The starting design is an antibody Fv with no reliably predicted way of sitting on its target, a HutD/Ves family protein from Gammaproteobacteria.

Target: MTQILTTQDYRNMPWKNGQGSTLELARSHGEGLDDFDWRVSIADVKAAGAFSFFQNRQRIIGVLEGEGLTLHVDKNPAVTLKQKEFFAFNGESEVYAELIQGAIRDFNVIYNPEKYQARLQWVNTALINSWVSGASEILIFNITPNLGGDY

Starting Fv: VH: QVQLPESGPRLVKPSETLSLTCSVSGESDPRIMYLYTWIRQHPGKGLEWIGNILRSGATFYSPSLKTRLTISIDTSKNQFYLRLNSATAADTAVYYCARAQLVQLGDEEGSPIMDVWGQGTTVTVSS VL: DIVMTQSPLSLPVTPGEPASISCRSSQSYVDSDSIPNVDWYLQKPGQSPQLLIYLVSKRASGVPDRFSGSGSGTYFTLKISRVEAEDVGVYYCMQRTKFPITFGQGTKVEIK

Structures and outcomes alike are computed rather than measured, with each effect judged from a predicted interface. Binder residues are marked VH or VL and numbered sequentially along each chain. Each variant is built on the best design so far, the template.

The binder bearing VL p.Thr97Phe, in CDR-L3, is predicted to underperform the template. A small polar side chain becomes an aromatic ring, but neither version docks convincingly, so contacts cannot explain the drop.

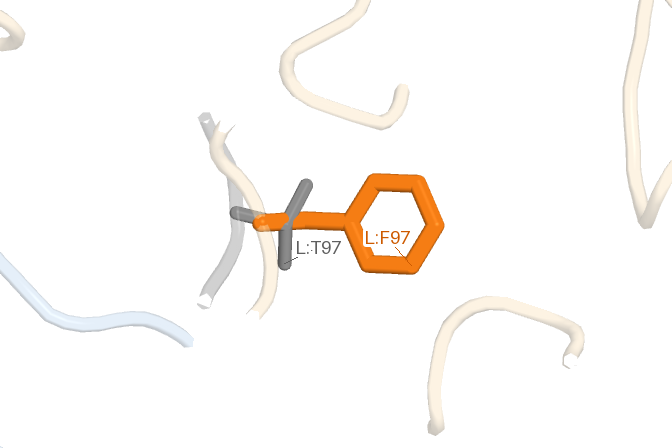
VL p.Thr97Phe, with the old binder laid onto the new pose, the old side chain gray and the new one orange; target residues, otherwise blue, are too distant to draw. In every panel, a dashed line is a polar contact in that particular model; only those that persist from model to model count as bonds in the text.

VH p.Gly110Phe, in CDR-H3: a worse predicted binder. The swap adds bulk and restricts the backbone, which may cost the loop a useful shape, though the binding mode remains unsettled.

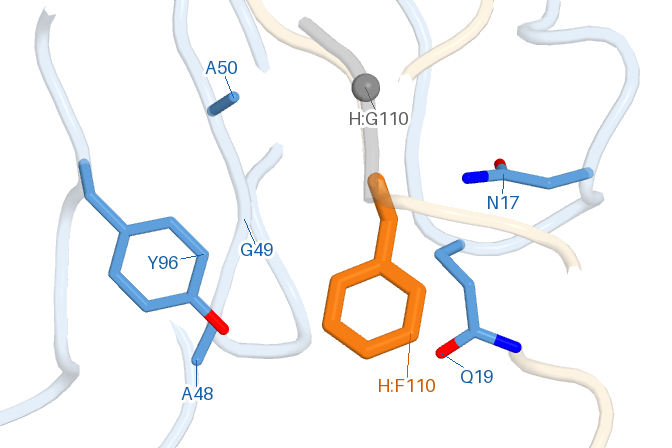
VH p.Gly110Phe with target Asn17, Gln19, Ala48, Gly49, Ala50 and Tyr96.

Against the template, the VH p.Gly106Met variant loses on predicted affinity. Another CDR-H3 glycine gives way to a hydrophobic residue. Lost flexibility is again plausible, but there is no dependable pose to check this against.

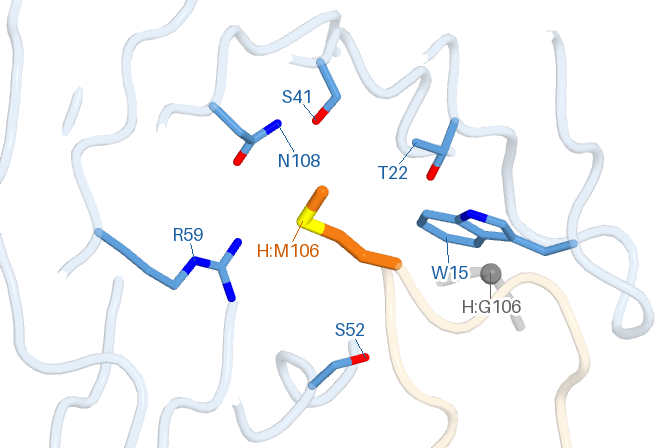
VH p.Gly106Met with target Trp15, Thr22, Ser41, Ser52, Arg59 and Asn108.

For modelled binding, VH p.Glu109Phe is strongly beneficial. The Fv now takes a defined position, with the new CDR-H3 ring nestled among target Trp15, Val45, Gly49, Ala50, Phe51 and Ala97. This largely nonpolar pocket probably suits phenylalanine because the ring covers hydrophobic surface, whereas burying glutamate would mean stripping water from a charge. This variant becomes the template.

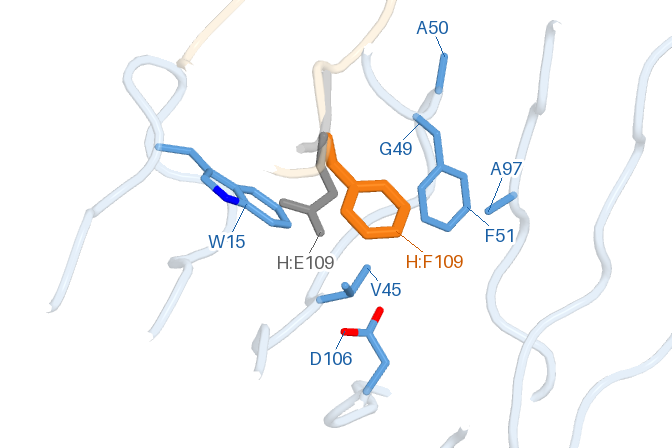
VH p.Glu109Phe with target Trp15, Val45, Gly49, Ala50, Phe51 and Ala97.

The binder bearing VH p.Glu108Thr is predicted to perform like the template. This CDR-H3 glutamate forms salt bridges with target Arg39 and Arg59, hydrogen-bonds to target Asn108 and lies against target Trp15 and Thr22. Threonine gives those up, keeps the backbone pairing with target Ser52, adds further backbone bonding there and touches target Phe54. Elsewhere, VH Phe109 gains a backbone hydrogen bond to target Ser52, and VL Lys58 meets target Asn17. Gains and losses may cancel, and the template stays.

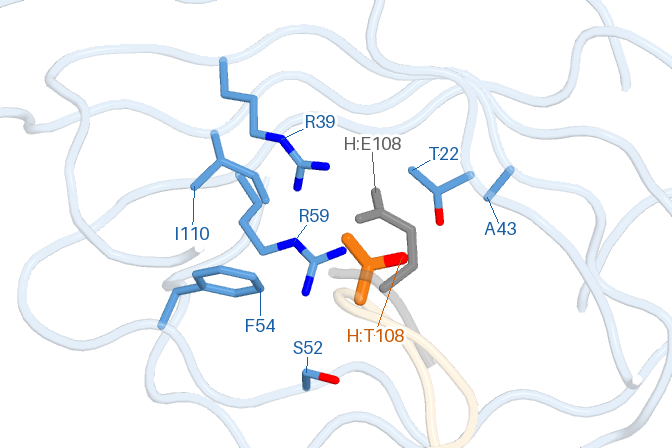
VH p.Glu108Thr with target Thr22, Arg39, Ser52, Phe54 and Arg59.

VL p.Ile35Glu, in CDR-L1: essentially no change in predicted binding. Both residues rest against target Lys46. Glutamate adds a hydrogen bond between the backbones but no salt bridge, despite the opposite charges. VH Val103 and Asp107 pick up target Ser52 and Asn17 respectively, while VH Leu54 loses target Glu94. The swap is not kept.

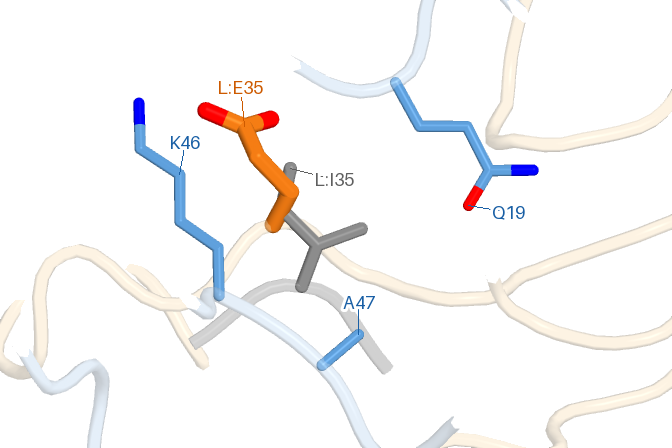
VL p.Ile35Glu with target Gln19, Lys46 and Ala47.

Against the template, the VL p.Arg96Tyr variant ties on computed affinity. The CDR-L3 arginine only grazes target Tyr96, and its replacement merely brushes that residue and target Ala48, suggesting a peripheral position. New contacts elsewhere, from VH Met33, Gln104 and Glu108 to target Tyr96, Ser52 and Asn108 respectively, bring no net benefit. Arginine stays.

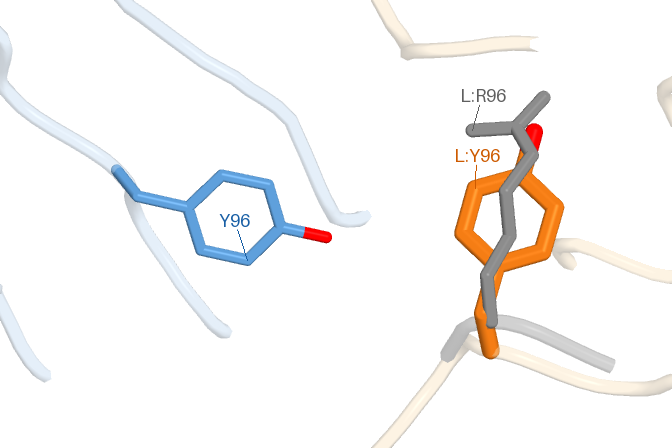
VL p.Arg96Tyr with target Tyr96.

For predicted binding, VH p.Gly110Trp is severely harmful. Glycine here pairs its backbone with that of target Ala50, right beside VH Phe109. With tryptophan, the Fv no longer has a credible placement. Such a close approach probably leaves little room for a ring, or needs a conformation that glycine adopts most easily. Either reading fits the earlier phenylalanine result at this position.

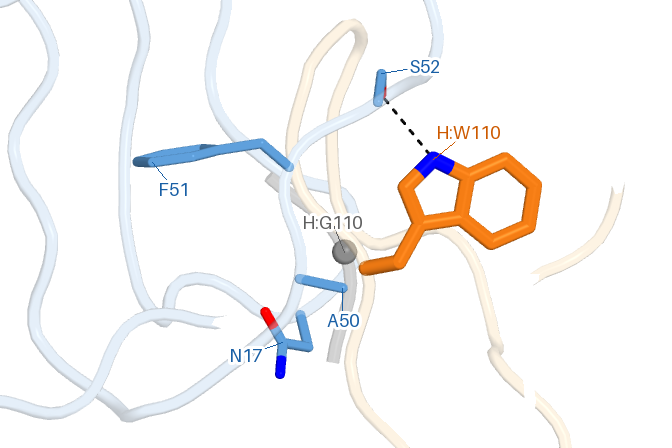
VH p.Gly110Trp with target Asn17, Ala50, Phe51 and Ser52.

The binder bearing VH p.Arg55Phe, in CDR-H2, is expected to underperform the template. The backbone hydrogen bond to target Glu94 survives, and VH Gln104, Asp107 and Glu108 even gain contacts with target Ser52, Leu33 and Phe54 respectively. The contacts do not explain the loss, though removing a positive charge near the target's glutamate could contribute.

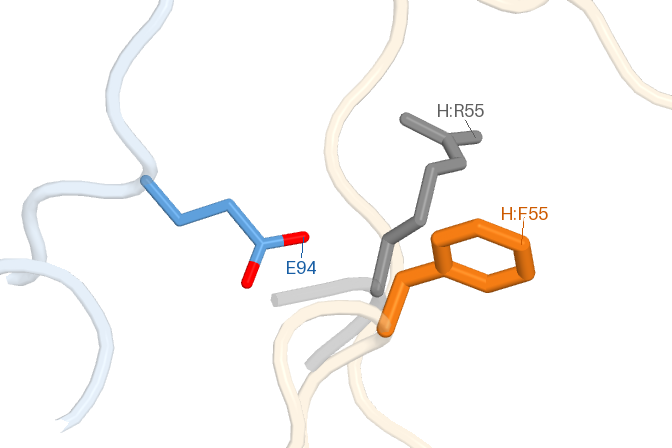
VH p.Arg55Phe with target Glu94.

VH p.Leu54Phe together with VL p.Lys58Asp: a better predicted binder. In CDR-H2, leucine leans on target Glu94, while phenylalanine meets target Tyr96, plausibly a better partner for a nonpolar ring. In CDR-L2, lysine skims target Gly18, and aspartate is similarly marginal against target Asn17 and Gln19. VL Ser34 also gains contact with target Ala103. Neither swap is tested alone, so the credit cannot be divided. Both enter the template.

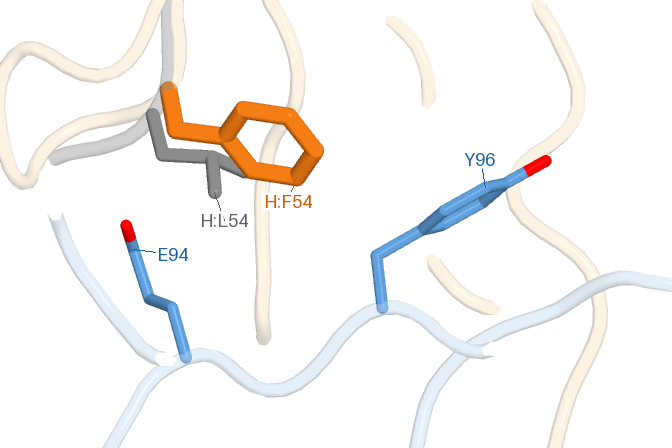
VH p.Leu54Phe with target Glu94 and Tyr96.

Against that template, the VH p.Phe54His variant loses on modelled affinity. Histidine gives up target Tyr96 to touch and hydrogen-bond with target Glu94. Meanwhile, VH Arg55 and Ser56 lose their backbone hydrogen bonds to that glutamate, and VH Ser56 parts from target Asp74. The polar ring seems to gain its bond at its neighbours' expense, so phenylalanine stays.

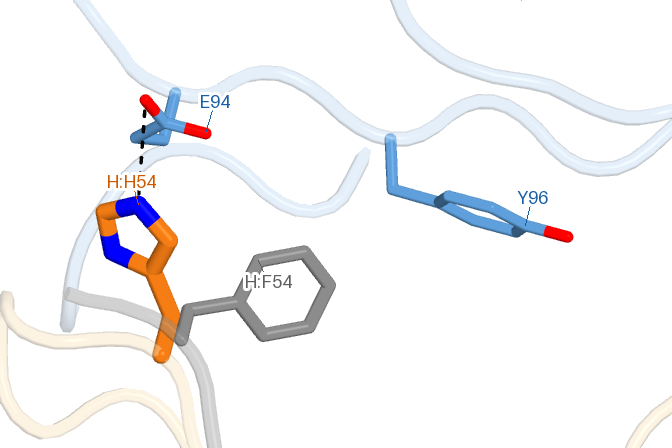
VH p.Phe54His with target Glu94 and Tyr96.

For computed binding, VL p.Asn37Asp is harmful. This CDR-L1 asparagine sits against target Ala48 and hydrogen-bonds to its backbone. Aspartate has nearly the same shape but lacks the amide donor, which may be why it only skirts target Gln19, Ala47 and Ala48. VL Ser34 and Ile35 also let go of target Ala103 and Lys46 respectively. A new backbone bond between VH Leu105 and target Lys16 apparently cannot compensate.

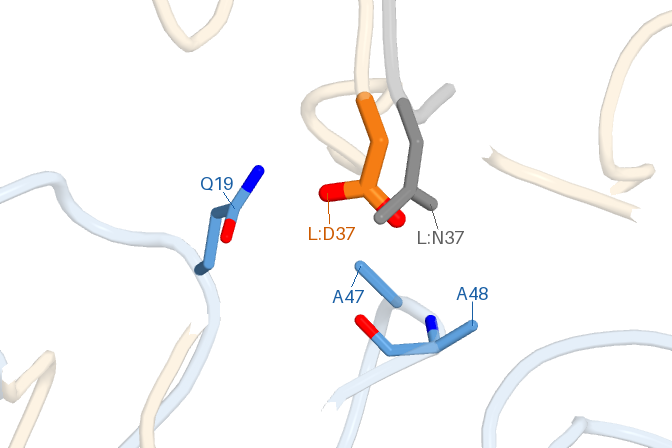
VL p.Asn37Asp with target Gln19, Ala47 and Ala48.

The binder bearing VH p.Glu108Thr, this time on the updated template, is predicted to outperform it. Here glutamate forms a salt bridge with target Arg39 and a hydrogen bond to target Ser41. Threonine sheds both, retains the backbone bonding to target Ser52 and the packing against target Asn108, and adds a backbone hydrogen bond to target Arg59. VH Asp107 loses its backbone bond to target Ser52.

The same swap tied earlier, so context matters. In this template glutamate already lacks its salt bridge to target Arg59, perhaps making it cheaper to replace. Threonine is carried forward.

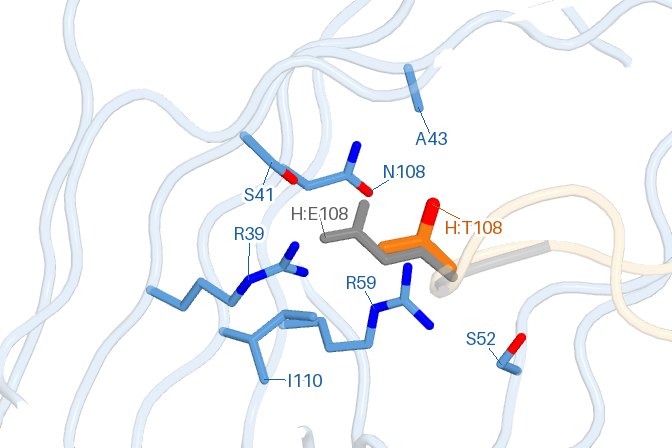
VH p.Glu108Thr with target Arg39, Ser41, Ser52, Arg59 and Asn108.

VH p.Leu102Tyr, in CDR-H3: a much worse predicted binder. Leucine rests on target Ala50. Tyrosine keeps that contact and extends to touch and hydrogen-bond with target Ser52, but VH Gln104 loses its own bond to that serine. VH Thr108 trades target Arg59 and Asn108 for target Phe54, while VH Asp107 picks up target Thr22. The larger side chain probably pushes the loop out of a better arrangement, and the swap is dropped.

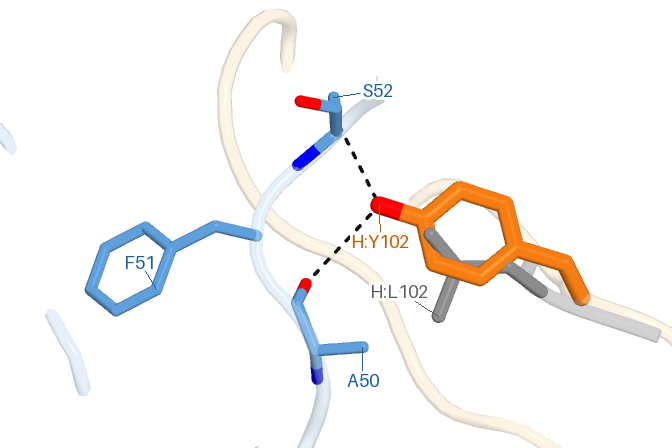
VH p.Leu102Tyr with target Ala50, Phe51 and Ser52.

The best design overall carries VH p.Leu54Phe, p.Glu108Thr and p.Glu109Phe with VL p.Lys58Asp. It is predicted to bind far better than the start, with moderate confidence in the modelled interface.

Final Fv: VH: QVQLPESGPRLVKPSETLSLTCSVSGESDPRIMYLYTWIRQHPGKGLEWIGNIFRSGATFYSPSLKTRLTISIDTSKNQFYLRLNSATAADTAVYYCARAQLVQLGDTFGSPIMDVWGQGTTVTVSS VL: DIVMTQSPLSLPVTPGEPASISCRSSQSYVDSDSIPNVDWYLQKPGQSPQLLIYLVSDRASGVPDRFSGSGSGTYFTLKISRVEAEDVGVYYCMQRTKFPITFGQGTKVEIK

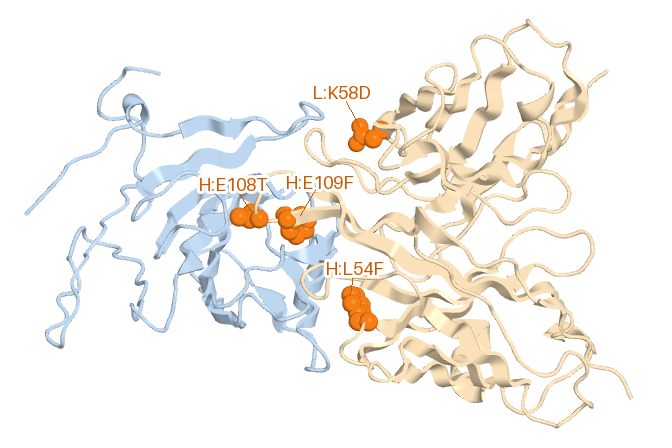
The final complex, with the target pale blue, the binder pale orange and the side chains that differ from the start as orange spheres.

Against this target, the predictions chiefly favor a hydrophobic ring at VH 109, filling the pocket around target Val45, Phe51 and Ala97. Its neighbours hold the target's backbone: glycine at VH 110 pairs with target Ala50, and compact threonine at VH 108, preferred only in the later background, pairs with target Ser52. Support comes from leucine at VH 102, an amide at VL 37 for target Ala48, and VH Arg55 and Ser56 bonding to target Glu94. Phenylalanine at VH 54, against target Tyr96, is favored in combination with VL Asp58, which hydrogen-bonds to target Asn17 in the final model.

The predictions argue against aromatic bulk at VH 110, tyrosine at VH 102, histidine at VH 54, phenylalanine at VH 55 and aspartate at VL 37. Methionine at VH 106 and phenylalanine at VL 97 also fare poorly, though both are tried only without a settled pose. More generally, they disfavor adding a hydrogen bond where it displaces those that neighbouring residues already make.